The target was a fibroblast growth factor from a stony coral (Scleractinia), possibly a single domain of a larger protein.

Target sequence: MISCNKSLTSRWGFYLQIDEQGNVHGVREKDDYCVFEMKTTDFAKVTIRGLQSNAYFAMNDRGNLYTTDTQNPSCIWKEIHHTDGYNYYESDQHNGFFLALKRRGDPKNGRETALGQVSCAFLVTTITHNAT

The site was made mostly of β-strands and the loops between them. One stretch, from M38 to V46, included T40 and a loop carrying F43 and A44. Another held the acidic E79, followed by H81, T83 and N87. Residues near the two ends of the chain, among them C4, K6 and V124 to T126, completed the surface.

The binder was a helical miniprotein of 74 residues, with this starting sequence: MSISEIFSLIVEALVEAYEKVKKNPTPENRKELLKLAIALQKLLKKNPELENYSHSLVEMVKGNPEEFIDQYFQ

Predicted complex (target, then binder):
């Protein structure tokens, strides 16, 4: 069984986070809210759930990156490993809308995203135990 | 060509082969998908750092690729 616990580091240098309130951030220092369960739902598709927040990253039809505690189709991401060496997560429901952080670490609207942008690029690291 | 580029090219071919089986599940199409899954498995064995590159596809090829693929197509 492959470990599903991951952290995601944006190409900007932030750790992706869902905080206690369910808000998405990029943070400079990793904490327990930066640890995610990445779970395969179909061929090359995943959900990404914060272990501490118990919230899933989701994308809506207006391109707003949000979180929800109830898994639904808006929580499914196509997992893409690009030739630039980074992973990209494209909304399964909304083609062309990517999981992204702006240069300052705030969430980026999916309407402003595209494959290969720095804002959409993540390095994924497997966690061998829960962050505390 | 970097190892990341090689991984990505195999993955692109693998996704294409998967869609082909999904649309038309002939023995030939299933065999091509299996060949690509095995190629990815071999690449991962030689380059364990690639396990972080794709959770979904690494999960597929770390076990028995034939059984994993069969689960999607019954």
């Amino acid at each position: 069984m492959i470990s599903c616990n991951k952290s995601l580091t944006s190409r900007w240098g932030f750790y992706l986070q869902i905080d206690e309130q369910g808000n998405v951030h990029g943070v400079r220092e990793k904490d327990d809210y930066c640890v995610f369960e990445m779970k395969t739902t179909d061929f090359a598709k995943v959900t990404i759930r914060g272990l501490q927040s118990n919230a899933y990253f989701a994308m809506n039809d207006r391109g707003n990156l949000y979180t929800t505690d109830t898994q639904n189709p808006s929580c499914i991401w196509k997992e893409i490993h690009h030739t630039d060496g980074y992973n990209y997560y494209e909304s399964d429901q909304h083609n062309g809308f990517f999981l992204a952080l702006k240069r300052r670490g705030d969430p980026k609207n999916g309407r402003e995203t595209a494959l290969g942008q720095v804002s959409c690029a993540f390095l994924v690291t497997t966690i061998t135990h829960n962050a505390t | 060509m970097s190892i990341s580029e090689i991984f990505s090219l195999i993955v692109e071919a693998l996704v294409e082969a998967y869609e082909k089986v999904k649309k038309n599940p002939t023995p030939e199409n299933r065999k091509e998908l299996l060949k690509l899954a095995i190629a990815l498995q071999k690449l991962l064995k030689k380059n364990p750092e690639l396990e972080n590159y794709s959770h979904s596809l690494v999960e597929m090829v770390k076990g028995n690729p034939e059984e994993f693929i069969d689960q999607y197509f019954q």

All structures were computer models, and each verdict on whether a mutation strengthened, weakened or preserved binding was calculated, not measured. Every design was built from the best design so far and compared with it.

The first design carried I3V, near the beginning of binder helix 1, where the isoleucine had no lasting contact with the target. The mutation was predicted to be neutral and was not kept. Valine made no lasting contact either, so removing one carbon from a side chain outside the interface probably mattered little.

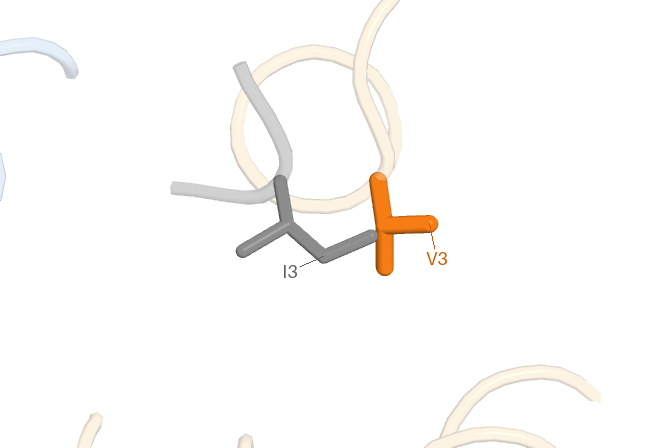
I3V, with no target residue near enough to draw; in the close-ups the old side chain is gray, the new one orange and target residues blue. Each close-up shows one of several predicted models, with close polar atoms joined by dashes; the description keeps to bonds found in a majority of the models.

Next door, S4D put a negative charge in place of a serine that only grazed the target's H81, H82, T83 and G85. Predicted binding was about the same, and serine stayed. The aspartate formed no persistent contact, suggesting that those glancing touches had contributed little.

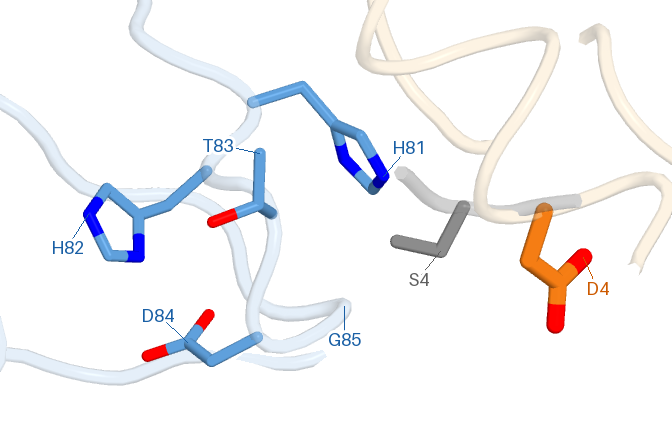
S4D beside target residues H81, H82, T83, D84 and G85.

Y53A removed an aromatic ring from binder helix 3. The tyrosine had rested against the target's H81, while its backbone hydrogen-bonded to H81 and N87. This design was predicted to bind about as tightly as the starting one and was set aside. Alanine still touched H81 and kept the backbone bond to N87, and the binder's N52 gained contacts with target K6 and T125. Backbone hydrogen bonds need no particular side chain, which may explain why the ring was dispensable.

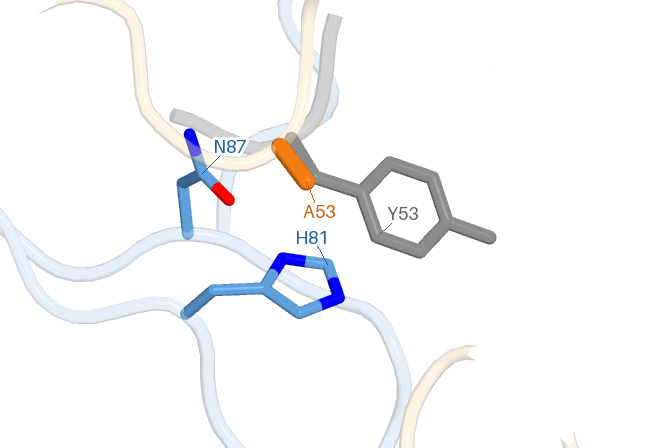
Y53A with target residues H81 and N87.

In binder helix 4, H55Q replaced a histidine that lay against the target's C4, K6 and M38. Its side chain hydrogen-bonded to the backbone of M38, and its own backbone bonded to E79. The mutation was predicted to impair binding, so histidine was retained. The model gave no reliable placement for this design, leaving its contacts unknown. Glutamine can mimic some of histidine's hydrogen bonding, but it is more flexible and lacks the flat ring that may have suited this spot.

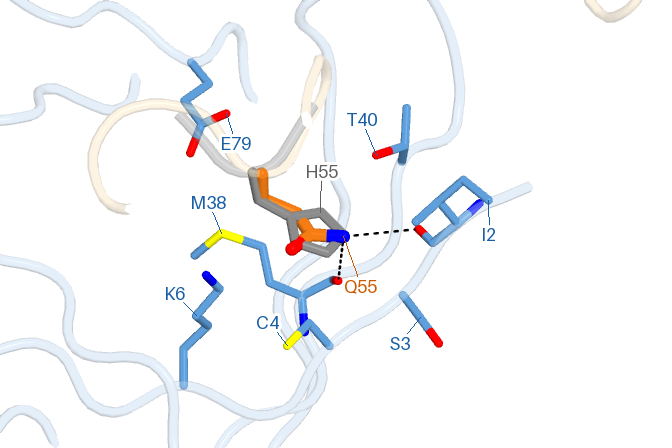
H55Q among target residues I2, S3, C4, K6, M38, T40 and E79.

V15Y enlarged a helix 1 side chain that was in contact with the target's F43. Predicted binding was stronger, and this became the best design so far. The tyrosine also lay against F43, while elsewhere the binder's N52 lost its packing with target V124. The contacts alone did not explain the gain, although a larger side chain with a polar tip could plausibly reach farther over the surface around F43.

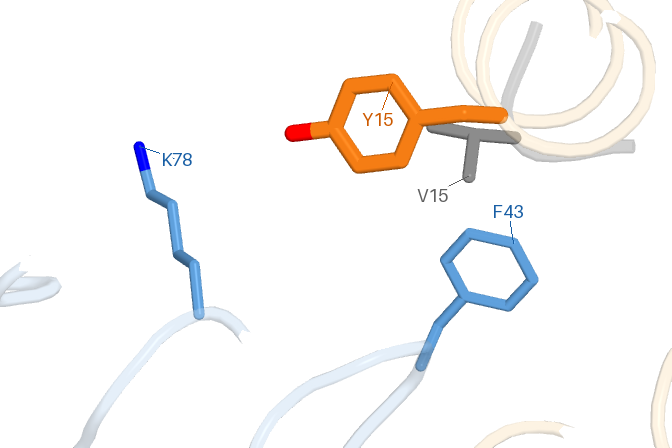
V15Y near target residues F43 and K78.

The next design added E59L in helix 4, where the glutamate hydrogen-bonded to the target's T40. It was predicted to bind far more weakly and was discarded. Leucine met target I2 and C4, and the binder's M60 picked up I2 and T40, but the hydrogen bond was gone. So were the bonds from binder Y53 to target H81 and from binder S54 to target E79, along with the packing of binder S56 against T40. The added nonpolar contact apparently could not make up for the polar interactions lost.

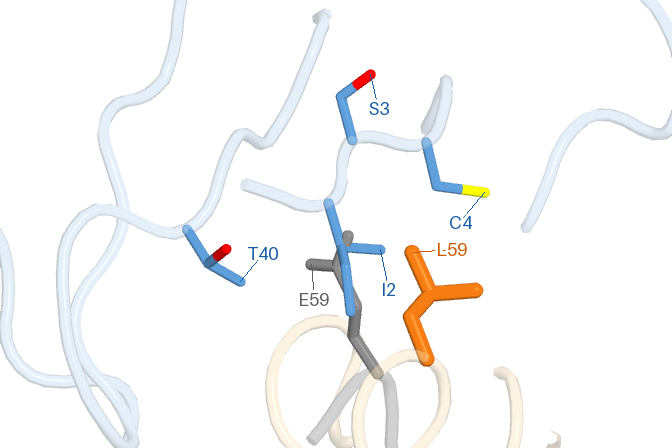
E59L with target residues I2, S3, C4 and T40.

Three mutations then came together: V11T and L14M in helix 1, and L57Y in helix 4. V11 had no regular partner on the target, whereas both leucines touched its F43. The combination was predicted to be beneficial, and all three were carried forward with Y15. T11 remained out of contact, M14 stayed against F43, and Y57 reached both F43 and A44. The binder's Y15 also gained A44, its E5 met target T83, and its S8 bonded to the backbone of target H81, although its S56 lost contact with T40. Fuller coverage of the F43 loop was a plausible cause, but no single mutation could be credited.

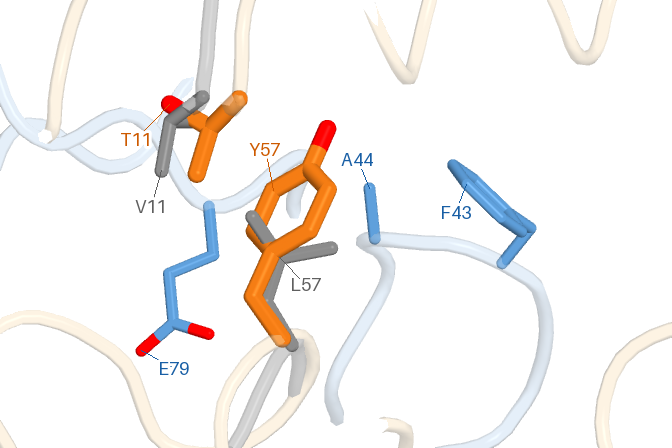
L57Y and V11T, shown with target residues F43, A44 and E79.

S56E altered a small helix 4 residue that sat against the target's A44 and hydrogen-bonded to its E79 through both side chain and backbone. Predicted binding was much weaker, and the mutation was rejected. The new glutamate lay close to E79, putting two negative charges together where there had been hydrogen bonds. The binder's Y15 also lost A44 and its Y53 lost H81, despite some new packing elsewhere. Charge repulsion probably contributed, as may the extra bulk.

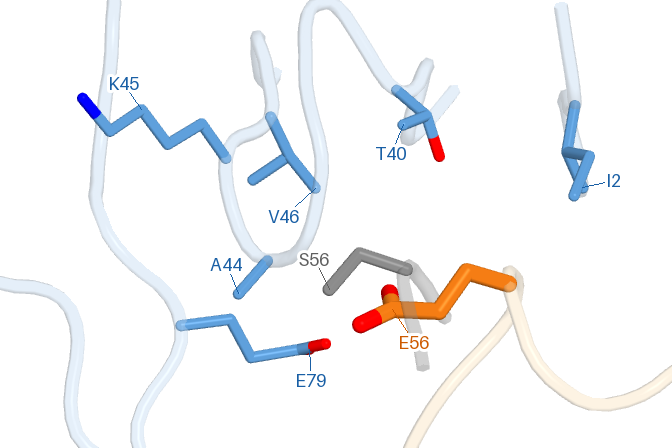
S56E among target residues I2, T40, A44, K45, V46 and E79.

S56V exchanged the same serine, with its links to target A44 and E79, for an uncharged, branched side chain. This too was expected to hurt badly, and serine remained. Valine nestled against T40, A44 and E79 and preserved the backbone bond to E79, but it had no hydroxyl to offer. Charge therefore could not be the whole story at this position. Both replacements were larger than serine and lacked its hydrogen-bond donor, suggesting a need for something small and polar.

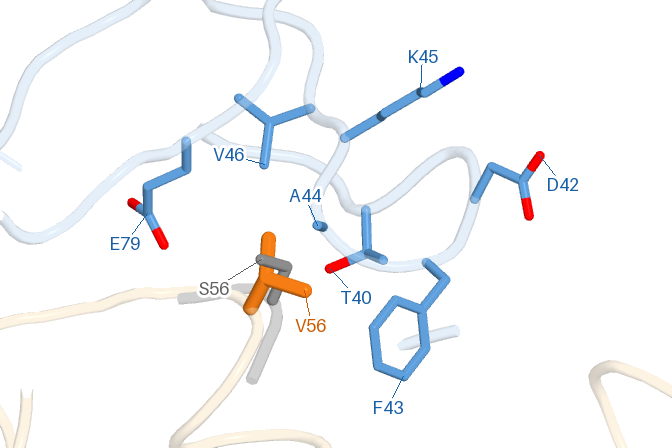
S56V surrounded by target residues T40, D42, F43, A44, K45, V46 and E79.

Another design combined E5R, S56E and Y57F. In the best design so far, E5 of helix 1 touched the target's T83, S56 engaged A44 and E79, and Y57 covered F43 and A44. The trio was predicted to be strongly deleterious, and none of it was kept. No trustworthy binding arrangement emerged from the model. Since S56E alone had caused a large predicted loss, it could have accounted for this one, and the effects of the other two mutations remained unknown.

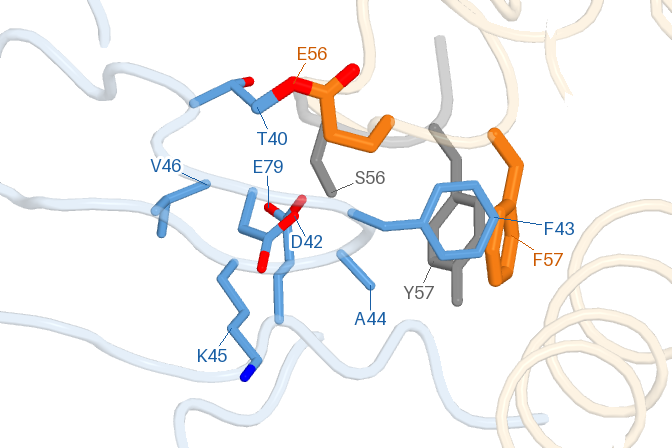
S56E and Y57F with target residues T40, D42, F43, A44, K45, V46 and E79.

E51P introduced proline into binder helix 3, at a glutamate that only brushed the target's K6. The design was predicted to bind more weakly and was dropped. Proline brushed K6 in much the same way, and the binder's H55 lost a hydrogen bond it had been making to target T40. These small differences gave no clear explanation. Proline restricts the backbone and cannot donate a backbone hydrogen bond, so it may have disturbed the neighboring stretch of interface residues.

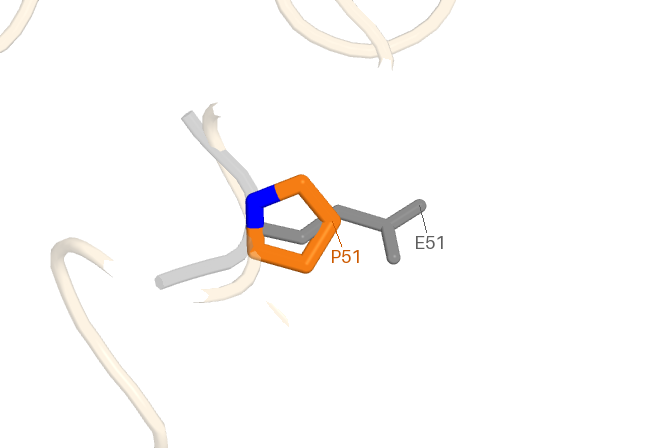
E51P, with no target residue close enough to be shown.

E59F put an aromatic ring in place of the helix 4 glutamate that bonded to the target's T40. It was predicted to impair binding, and glutamate was retained. Phenylalanine spread across target I2, T40, D42 and F43, while the binder's L33 lost contact with F43 and its N52 lost a bond to the backbone of target T126. Like leucine, it added packing but could not hydrogen-bond to T40, the likeliest shared reason for the two results.

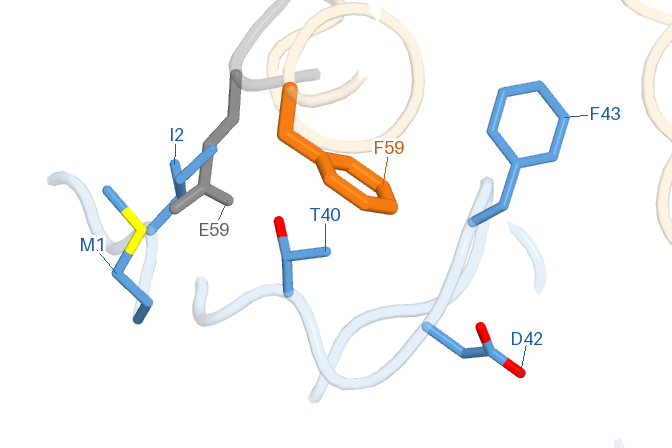
E59F near target residues M1, I2, T40, D42 and F43.

Y15F removed just the hydroxyl from the helix 1 tyrosine, which by then touched the target's F43, A44 and K78. Predicted binding was weaker, so tyrosine stayed. Phenylalanine contacted only F43, and the bond from binder H55 to target T40 disappeared. As tyrosine had now outperformed both valine and phenylalanine, a ring alone seemed insufficient. The hydroxyl's extra reach or polarity probably mattered, although no hydrogen bond from it was identified.

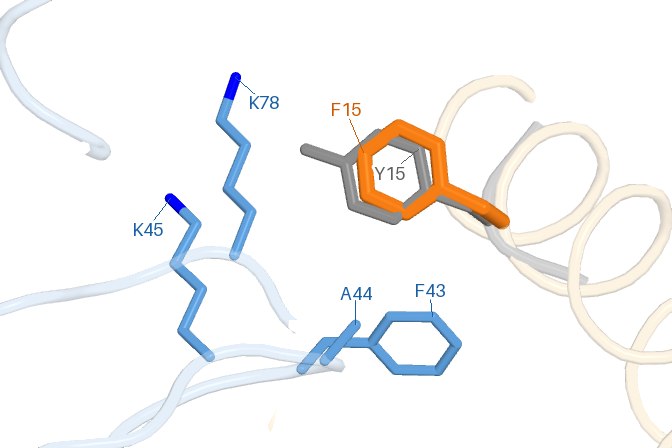
Y15F with target residues F43, A44, K45 and K78.

One helical turn along, Y18K replaced another tyrosine that leaned on the target's F43. This design was predicted to bind more tightly and took over as the best design so far. Lysine still met F43, as its long hydrocarbon stem allows. The binder's N52, V58 and F68 gained contacts with target T125, I2 and F43, respectively, while its Y15 lost K78, its L33 lost F43 and its H55 lost the bond to T40. The positive charge may have complemented the target's nearby D42, but no salt bridge was seen, and the mixed contact changes left the cause uncertain.

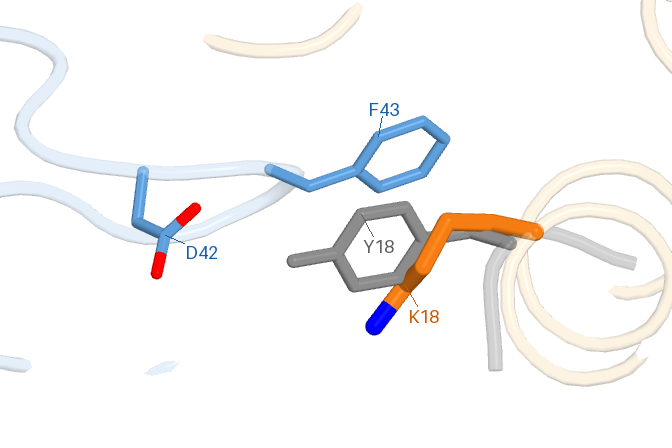
Y18K beside target residues D42 and F43.

F73L changed a loop residue near the binder's C-terminus, where phenylalanine had no consistent contact with the target. The mutation was predicted to improve binding and was adopted. Leucine settled against target F43, the binder's L33 returned to that ring, and its S4 packed against target H81 and T83. In exchange, binder M14 left F43, S54 lost its bond to target E79, and H55 moved off target K6. The smaller, nonplanar leucine may have fitted more readily into the cluster around F43.

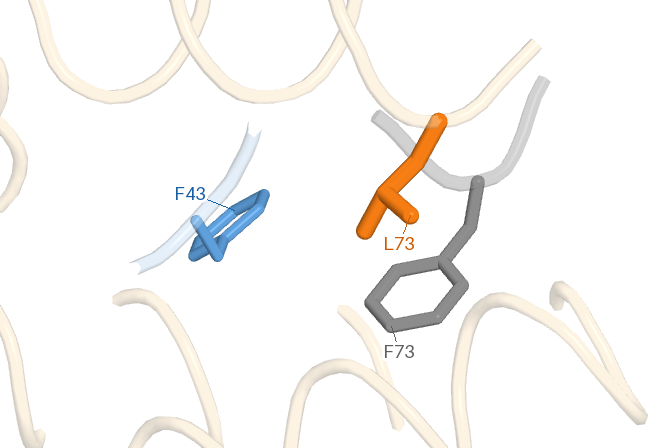
F73L next to target residue F43.

E5K and E16K in helix 1 were tried together with K62Q in helix 4. Of the original residues, only E5 had a steady contact, with the target's T83. Predicted binding was far weaker, and all three mutations were discarded. K5 scarcely reached T83, K16 made no lasting contact, and Q62 touched target I2. The binder's S54 regained its bond to E79, but its S4 lost H81 and T83 and its Y15 lost F43. Two charge reversals may have shifted how helix 1 sat on the target, though the individual effects could not be separated.

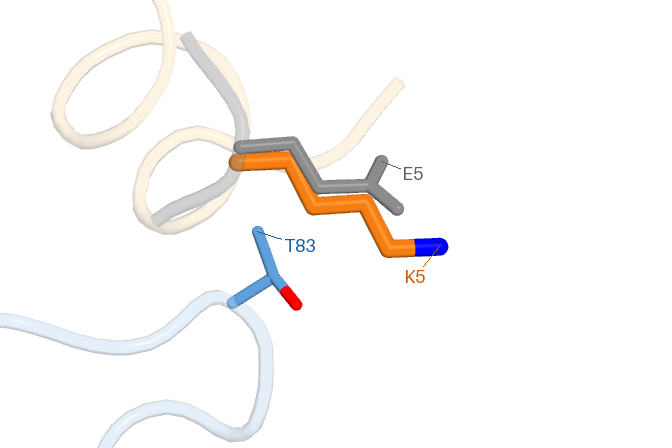
E5K near target residue T83.

The best design overall was the one obtained with F73L, which also carried V11T, L14M, V15Y, Y18K and L57Y. It was predicted to bind far more tightly than the starting design, and its interface was modelled with confidence.

Final sequence: MSISEIFSLITEAMYEAKEKVKKNPTPENRKELLKLAIALQKLLKKNPELENYSHSYVEMVKGNPEEFIDQYLQ

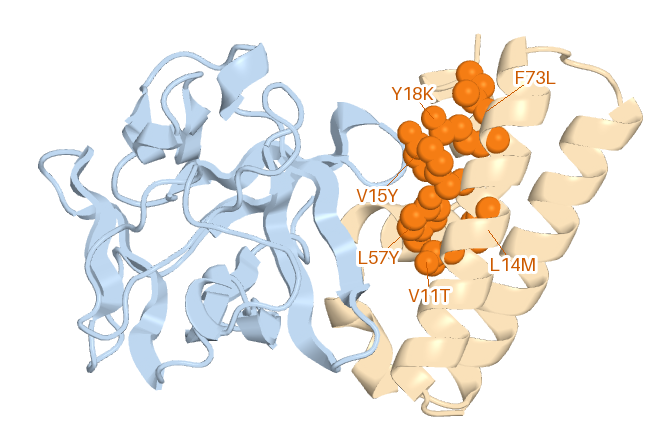
The final complex, with the target in pale blue, the binder in pale orange and the side chains that differ from the start as orange spheres.

Taken together, the predictions favored a binder that enclosed the target's F43 in hydrocarbon from several directions. In the final model, binder Y15, K18, L33, Y57, M60, F68, Y72 and L73 all touched it. Aromatic rings were not always preferred: tyrosine did best at position 15, but lysine beat tyrosine at 18 and leucine beat phenylalanine at 73.

Beside that cluster, the predictions favored specific polar side chains on binder helix 4: histidine at 55 against the target's M38, a small serine at 56, and glutamate at 59 to hydrogen-bond with target T40. In the final model S56 bonded to the backbone of target A44 rather than to E79, so its size and hydroxyl may have mattered more than its exact partner. Binder N52 tied down target K6 and V124 to T126, and the start of helix 1 covered H81 and T83, while positions 3, 4 and 53 tolerated the substitutions tried. The changes to avoid, by these predictions, were a larger or acidic residue at 56, a nonpolar one at 59, glutamine at 55, proline at 51, and the combination of E5K, E16K and K62Q.